Q: What are the two sequences?

A: The target is a bacterial methyltransferase type 11 domain-containing protein: MSHLDAIRSDEGYAEILANWDQTFYARFTDALRPAKGGARVLDAGCGVGQVVARLASGGFEAHGVDVSGPNIDKARQFSDRCRLYDGRHLPYPDDYFASVGALNVLEHVEEPEDFILELARVTEPGGRVVISSPNFYRVLGFRDYHPRMRGLATKWRNWMRLRDKRRQMKNDPASVRFDRMTPIVKEPFTPDDDAIVATNPLEMKFFLERTGCIVETVSCTDRYVAAPVDFLLNATPLRYLMFNAFLVARKKER

The starting binder is a nanobody: QVQLQESGGGLVQPGGSLRLSCAASGRINSRASLSWFRQAPGKEREFVATAVWSGDITFYADSVQGRFTVSRDNAKNTVYLQMNSLKPEDTAVYYCAITLPYSGGTYERYWGQGTQVTVSS

Folding the sequences together gives this model.
């Protein structure tokens, strides 16, 4: 059974995600909002459609796709522009959306490098791409809820791995790939236990740039960090070393 | 399966220009990357430039930025490296490599045989 098939069938998982990510939904929705009214926007991995509904109520032509039938069933209670897709090819033409986003999707995708390329493909020139995912290569920080994030030995390995990836990006950029990882199966389930890709802001930035996007913002986010602390962290390189990744990029003009 | 052949190397004076070619044969995935590497005598092979096969996206090593330009001719399955303002430090064997996209976080790479570039007065 593929990781994708498990996500498609888990109604309990859909409810957890809808409630767990409220802070990211607000920030993510704000980042997706185009300047021009009525513009087309996409939430790739739309879940139960909360972001799509919010953007539609703001007057945008909001679309959503998800691999989960139960999620799409719920999303269709709020919008007829939410639909099921295969998790690989976005069912839209090139250069179609003013803004495209994926919140907590990339870490579950079997081909994350190609997925970022798909996000850029469907984004119009000058349009925006927004991606957010956990940072599995945390070196510093607290509230480290995943084994890949916590412990002195793990943080040392993460530091070394990030150093090696920076070196690889400089010395052999064509060979860079996200690391894959085995999902954790346990009770009680936590949302990131099922991740199969070790997402991190360094490689997320790298792959956005490799699609021809200009990365305008790299930030770290955490639900429980107060706004002044969040601001100070994001003024420093610590944004690569802790919490979750939140990136905003713009597809180059022709 | 993919075969690469470099050409266009030679002897040139400092400040001069050369254009290298890398002709690819066989089937090439549109998302593959074509890269130029170089190896000077007594040194390790180093990255020079890369281009995505089907796109306009290019990346350069700091040492060649602004002097070298990668371009392609899809009709000929050929990628070019235009080298301007050449310096003696650019003397090396230049290799073309193609890196295929793979699932599962790995990649496959094929190398050309290399072409000599010598920059000397």
């Amino acid at each position: 059974m593929s990781h994708l098939d498990a996500i498609r069938s888990d109604e309990g998982y859909a409810e957890i995600l809808a409630n767990w990510d409220q802070t990211f939904y607000a920030r993510f929705t704000d980042a997706l909002r185009p300047a021009k009214g009525g513009a087309r926007v996409l939430d790739a991995g739309c879940g139960v459609g909360q972001v799509v509904a919010r953007l539609a109520s703001g007057g945008f032509e909001a679309h959503g796709v998800d691999v989960s039938g139960p999620n799409i069933d719920k999303a269709r209670q709020f919008s007829d522009r939410c639909r099921l897709y295969d998790g690989r090819h976005l069912p839209y033409p090139d250069d179609y959306f003013a803004s495209v986003g994926a919140l907590n999707v990339l870490e579950h995708v079997e081909e994350p490098e190609d997925f970022i390329l798909e996000l850029a493909r469907v984004t119009e020139p000058g349009g925006r791409v927004v991606i957010s995912s956990p940072n599995f290569y945390r070196v510093l920080g607290f509230r480290d809820y995943h084994p890949r994030m916590r412990g002195l030995a793990t943080k040392w390995r993460n530091w070394m791995r990030l150093r090696d990836k920076r070196r690889q990006m400089k010395n052999d950029p064509a060979s860079v790939r996200f690391d894959r990882m085995t999902p954790i199966v346990k009770e009680p389930f936590t949302p990131d236990d099922d991740a199969i890709v070790a997402t991190n802001p360094l490689e997320m930035k790298f792959f956005l740039e490799r699609t021809g996007c200009i990365v305008e913002t790299v930030s770290c986010t955490d639900r429980y960090v107060a706004a002044p602390v969040d601001f100070l962290l994001n003024a420093t390189p610590l944004r690569y070393l802790m919490f979750n990744a939140f990136l905003v990029a713009r597809k180059k003009e022709r | 399966q993919v075969q690469l052949q470099e050409s266009g190397g030679g002897l040139v004076q400092p400040g001069g220009s050369l254009r290298l070619s890398c002709a690819a044969s066989g089937r090439i995935n549109s998302r593959a990357s074509l890269s130029w590497f170089r190896q000077a005598p007594g040194k390790e092979r180093e990255f020079v430039a890369t281009a995505v096969w089907s796109g306009d996206i290019t990346f350069y090593a700091d040492s060649v930025q602004g002097r070298f330009t990668v371009s392609r001719d899809n009709a000929k399955n050929t990628v070019y490296l235009q080298m301007n303002s050449l310096k003696p430090e650019d003397t090396a064997v230049y290799y073309c490599a193609i890196t295929l996209p793979y699932s599962g976080g790995t990649y496959e790479r094929y190398w050309g045989q290399g072409t000599q570039v010598t920059v000397s007065s």

Residues are numbered sequentially along each chain, without an antibody numbering scheme. All structures and binding effects here are computational predictions, not experimental measurements.

Q: Where does the nanobody sit?

A: It covers target residues K170 to R177, a helical stretch around target R210, and a patch near target D114. The binder's CDR1 faces that patch, CDR2 lies against target R210, and CDR3 and the framework residues F37 and F47 meet the first stretch. Each variant is compared with the parent sequence, meaning the best design up to that point.

Q: In CDR3, binder L100 hydrogen-bonds to target R177 through the backbone. With L100N, is binding tightened or loosened?

A: Loosened, by the look of the prediction, and the variant has no reliable pose. Asparagine could make the same backbone bond, so the leucine side chain may matter for holding the loop in shape.

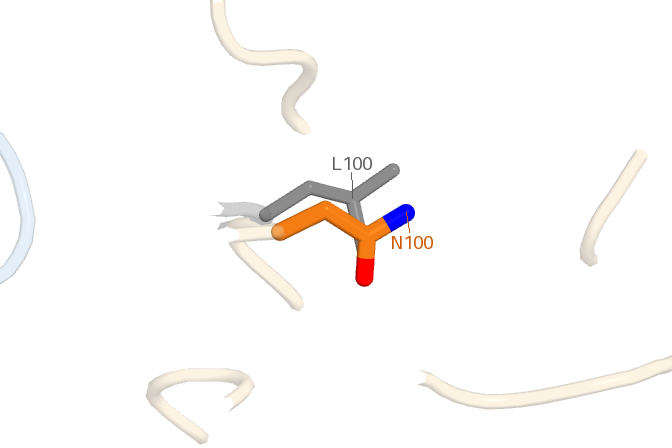
L100N on the parent's pose, with no target residue near enough to draw; close-ups show old side chains in gray, new ones in orange and target residues in blue. Here and below, any dashes link polar atoms that lie close in one sampled model; the text follows the consensus of the predictions, so the two can differ.

Q: Binder I57, in CDR2, rests against target R210, T211 and G212. Is the interaction likely to be reinforced by I57V?

A: Yes, likely reinforced, and greatly. Valine, one carbon smaller, touches only target R210. Fewer contacts do not explain the gain, though a shorter side chain may let CDR2 settle more comfortably. I57V enters the parent sequence.

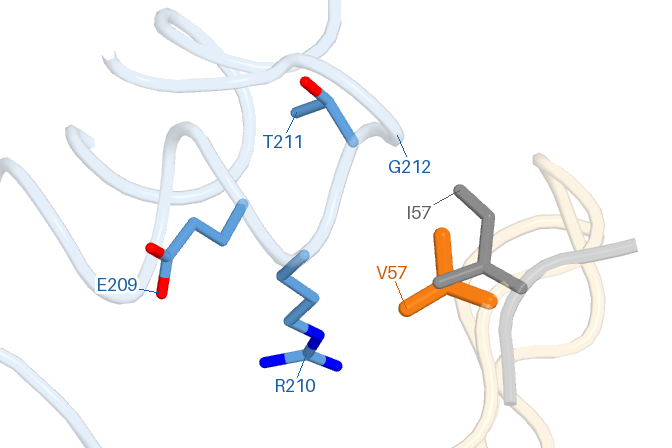
I57V beside target E209, R210, T211 and G212.

Q: Binder R31, in CDR1, touches target L117 and forms salt bridges with D114 and E118, while binder V57 leans on target R210. Could R31Y together with V57R weaken the interaction?

A: Yes, the pair likely weakens it, and the parent stays. Y31 lies against target D114 and L117 and makes a backbone hydrogen bond with R210, but the salt bridges are gone. R57 touches target E209 and R210, and binder S33 meets target A174. The cost could come from losing the charge pairs or from placing two arginines together; the replacements cannot be separated.

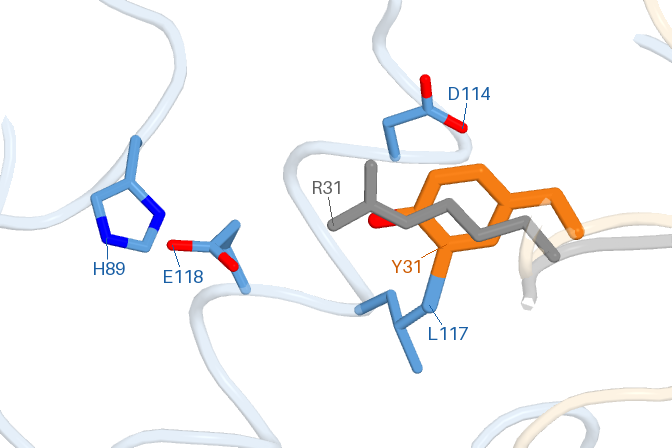
R31Y with target H89, D114, L117 and E118.

Q: Binder G104, in CDR3, has a backbone hydrogen bond to target E111. What is the impact of G104Q on binding strength?

A: Predicted binding strength is essentially unaffected. Q104 keeps the same bond, which suggests that the backbone does the work and the added side chain contributes little. The parent keeps glycine.

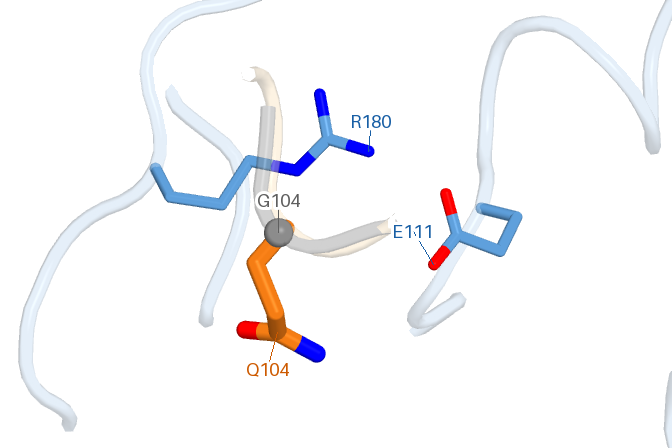
G104Q near target E111 and R180.

Q: Binder R109, also in CDR3, forms a salt bridge with target D172. Which direction does binding move with R109D?

A: Sharply downward in the prediction, with no dependable pose. Aspartate would put a negative charge opposite another, probably turning attraction into repulsion. Arginine stays.

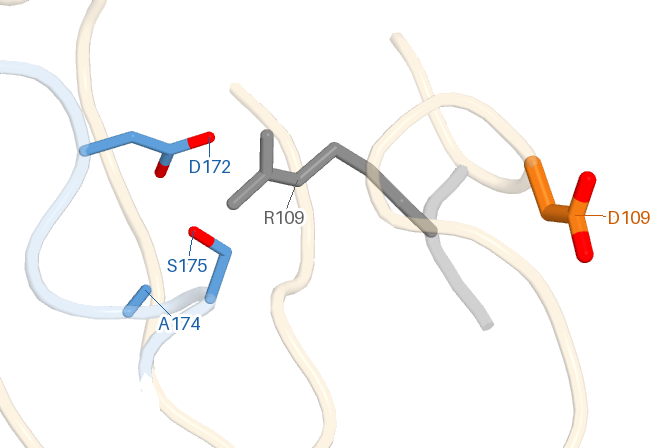
R109D on the parent's pose, with target D172, A174 and S175.

Q: Binder G105, in CDR3, only grazes target R177 and R180. With G105D, is binding tightened or loosened?

A: Loosened, going by the model, so it is not kept. Despite the nearby arginines, D105 finds no lasting partner, although binder S33 gains contact with target A174. The loop may need glycine's flexibility more than it needs a complementary charge.

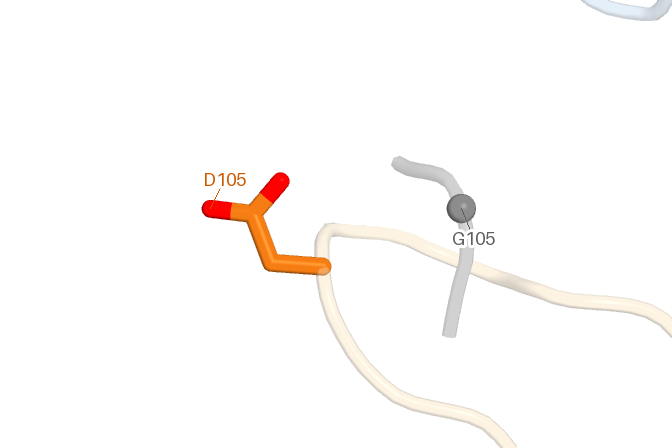
G105D with the parent laid onto the variant's pose, and no target residue near enough to draw.

Q: Binder G55, in CDR2, just brushes target T211. Is the interaction likely to be reinforced by G55N?

A: Yes, likely by a wide margin. N55 hydrogen-bonds to the backbone of target R210. Elsewhere, binder S33 now meets target A174 and binder P101 meets target R177. A short amide is well suited to bonding with exposed backbone near a helix end, and this plausibly anchors CDR2. The parent now carries I57V and G55N.

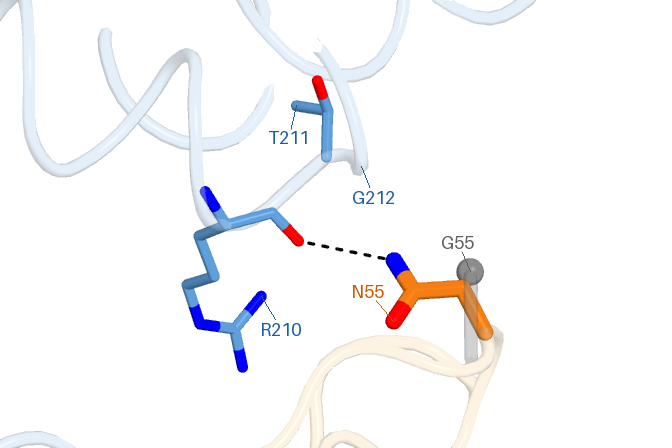
G55N beside target R210, T211 and G212.

Q: Binder T50, in CDR2, makes only glancing contact with target P173 and A174. Could T50R weaken the interaction?

A: Yes, it likely weakens it severely, and no convincing pose emerges. A long, charged side chain probably cannot fit where the nanobody closes over these small nonpolar residues. Threonine stays.

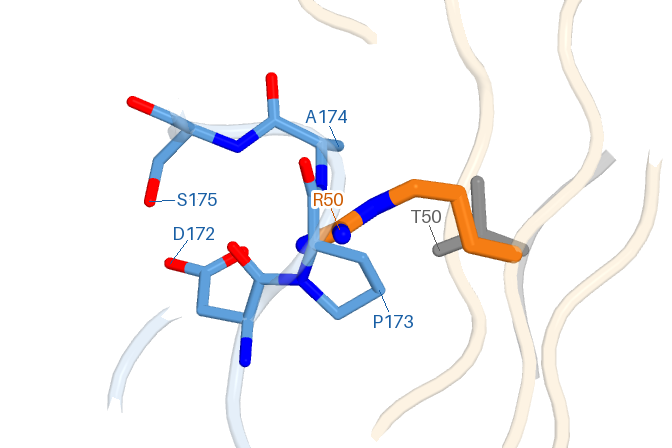
T50R on the parent's pose, with target D172, P173, A174 and S175.

Q: Binder N55 now holds the backbone of target R210. What does N55Y do to binding strength?

A: Predicted binding strength decreases steeply, and the parent is unchanged. Y55 lies against target L117 and T211, but the hydrogen bond is lost. Binder T50 gains contact with target P173, while binder V52 and P101 lose theirs with target R210 and R177. Asparagine outperforms both glycine and tyrosine, which suggests that the specific bond matters more than added surface.

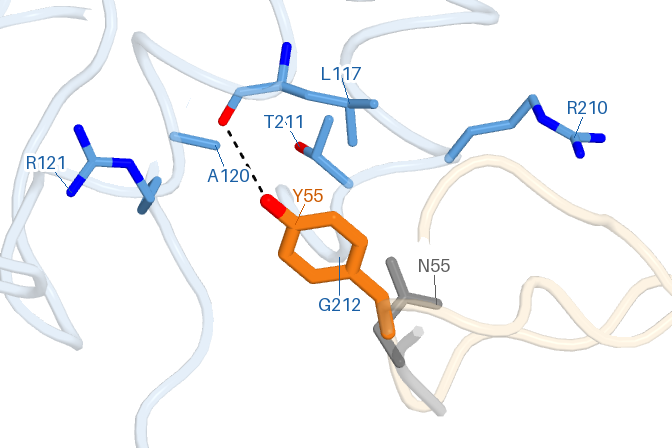
N55Y among target L117, A120, R121, R210, T211 and G212.

Q: Binder G105 still sits at the fringe of target R177 and R180. Which direction does binding move with G105R?

A: Downward, as modelled. R105 makes a backbone hydrogen bond with target R177, but binder S33, P101 and G104 lose their contacts with target A174, R177 and E111, respectively. Since both charges fare worse here, the likelier explanation is that a side chain disturbs the loop. Glycine stays.

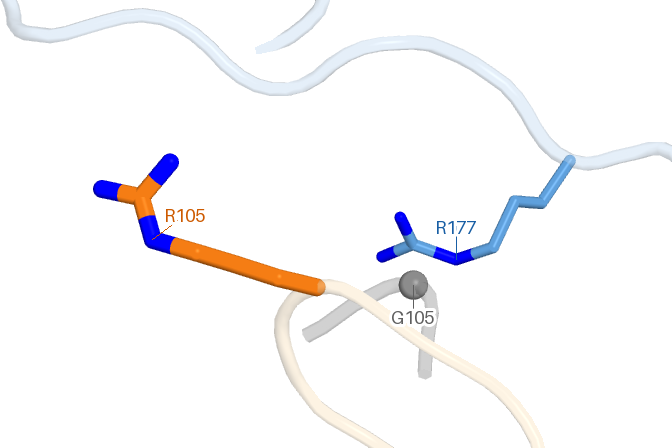
G105R and target R177, with the parent laid onto the variant's pose.

Q: Binder S33, in CDR1, touches target A174 and hydrogen-bonds to R210, and binder V52, in CDR2, rests on that same arginine. With S33Y and V52W, is binding tightened or loosened?

A: Greatly loosened, by the look of the prediction, with no reliable pose, so the pair is dropped. Two large rings may overcrowd the space around target R210, but this variant cannot assign the loss to either one.

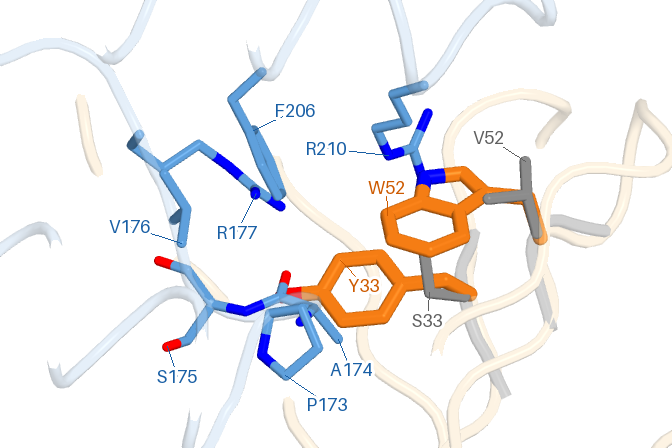
S33Y and V52W on the parent's pose, with target P173 through R177, F206 and R210.

Q: Back at binder R109 and its salt bridge to target D172, is the interaction likely to be reinforced by R109F?

A: No, likely badly undermined, and the model finds no settled pose. Phenylalanine carries no repelling charge, so simply losing the salt bridge may be enough to do the damage. The parent stands.

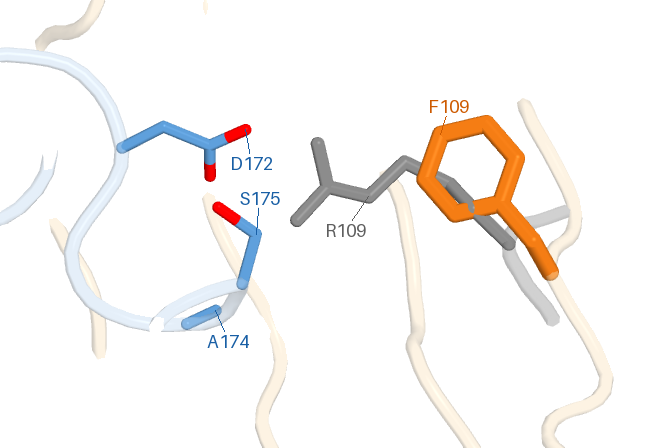
R109F on the parent's pose, with target D172, A174 and S175.

Q: Binder T99, in CDR3, sits against target A174. Could T99W weaken the interaction?

A: Yes, it likely weakens it a great deal, leaving no trustworthy pose. A small residue already reaches the target here, so tryptophan probably pushes the surfaces apart. Threonine is retained.

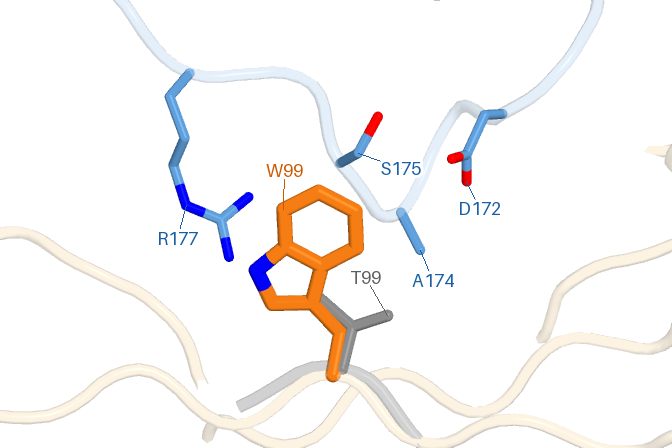
T99W on the parent's pose, with target D172, A174, S175 and R177.

Q: What is the impact of R109H, a polar replacement for the binder arginine that pairs with target D172?

A: Computed binding strength falls heavily, again without a dependable pose, and arginine stays. Histidine is shorter and mostly uncharged at neutral pH, so it is presumably a poor partner for the aspartate.

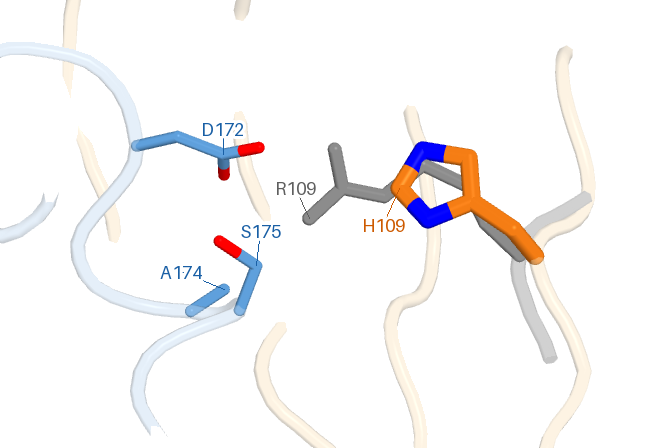
R109H on the parent's pose, with target D172, A174 and S175.

Q: Binder T50 lightly touches target P173 and A174, and binder Y102, in CDR3, skims target E111. Which direction does binding move with T50F plus Y102S?

A: Far downward in the prediction, so neither is kept. The nanobody adopts a different pose, with F50 against target P91, Y92 and P93, and S102 without a steady partner. Crowding at position 50 would fit the T50R result, though Y102S may also contribute.

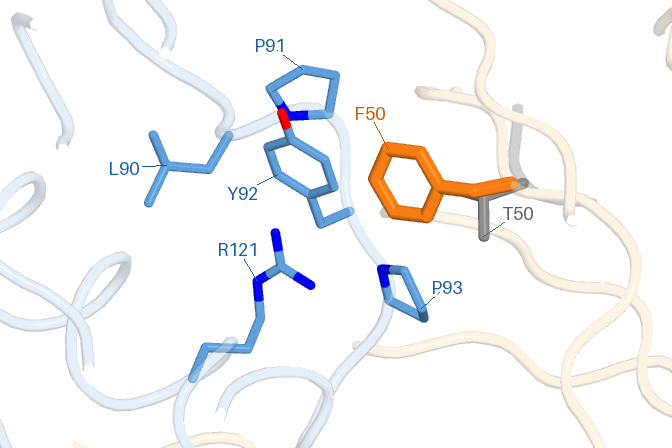
T50F near target L90, P91, Y92, P93 and R121, with the parent laid onto the variant's pose.

Q: With R109V in place of the binder's salt bridge to target D172, is binding tightened or loosened?

A: Much loosened, by the look of the model, with no credible pose, and the parent stays. Acidic, aromatic, polar and small nonpolar replacements all fare alike, which points to a need for arginine's reach and positive charge.

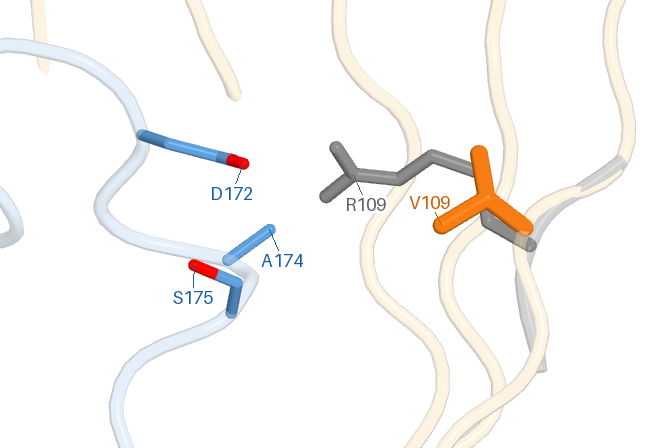
R109V on the parent's pose, with target D172, A174 and S175.

Q: Binder S33 contacts target A174 and hydrogen-bonds to R210, and binder P101, in CDR3, lies against target R177. Is the interaction likely to be reinforced by S33Y with P101S?

A: Yes, likely reinforced, and both are adopted. Y33 keeps the serine's contacts and also lays its ring against target R210. S101 hydrogen-bonds to target R177, which binder Y107 now touches too. Either replacement could supply the gain. Tyrosine evidently can fit at position 33, which casts suspicion on V52W in the earlier pair, although that variant also lacks P101S.

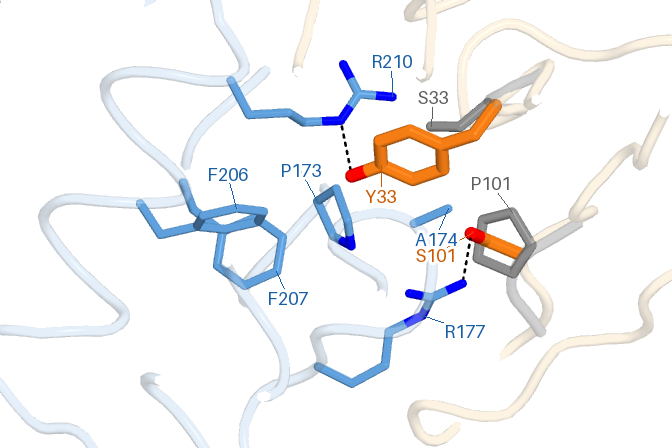
S33Y and P101S with target P173, A174, R177, F206, F207 and R210.

Q: Which design comes out best overall?

A: The one carrying S33Y, G55N, I57V and P101S. It is predicted to bind far better than the start, with a confidently modelled interface.

Its sequence is: QVQLQESGGGLVQPGGSLRLSCAASGRINSRAYLSWFRQAPGKEREFVATAVWSNDVTFYADSVQGRFTVSRDNAKNTVYLQMNSLKPEDTAVYYCAITLSYSGGTYERYWGQGTQVTVSS

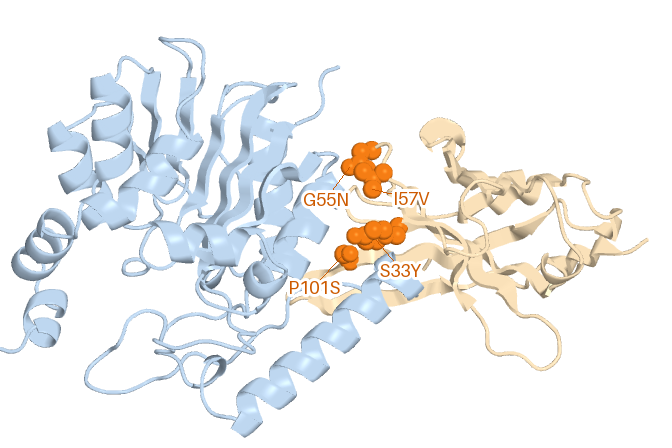
The whole final complex, with the target pale blue, the binder pale orange and side chains that differ from the start as orange spheres.

Q: What does this target want from a binder?

A: The predictions favor an arginine at binder position 109 to pair with target D172. Around target R210, they favor a compact valine at binder 57 and an asparagine at 55 for the backbone hydrogen bond, with V52 alongside. Binder Y33 and S101 are favored as a pair, offering packing and hydrogen bonds to target R210 and R177.

The modelled interface also uses salt bridges from binder R31 to target D114 and from binder D62 to target K170. Binder F47, F59 and Y107 supply aromatic packing around target P173, F206 and S175, though these contacts are not tested individually.

The predictions favor keeping the small threonines at binder 50 and 99, facing target P173 and A174, along with leucine at 100 and glycine at 105, while 104 tolerates glutamine. They argue against bulk at 50, 55 and 99, and possibly 52, against either charge at 105, and against giving up the salt bridge at 109.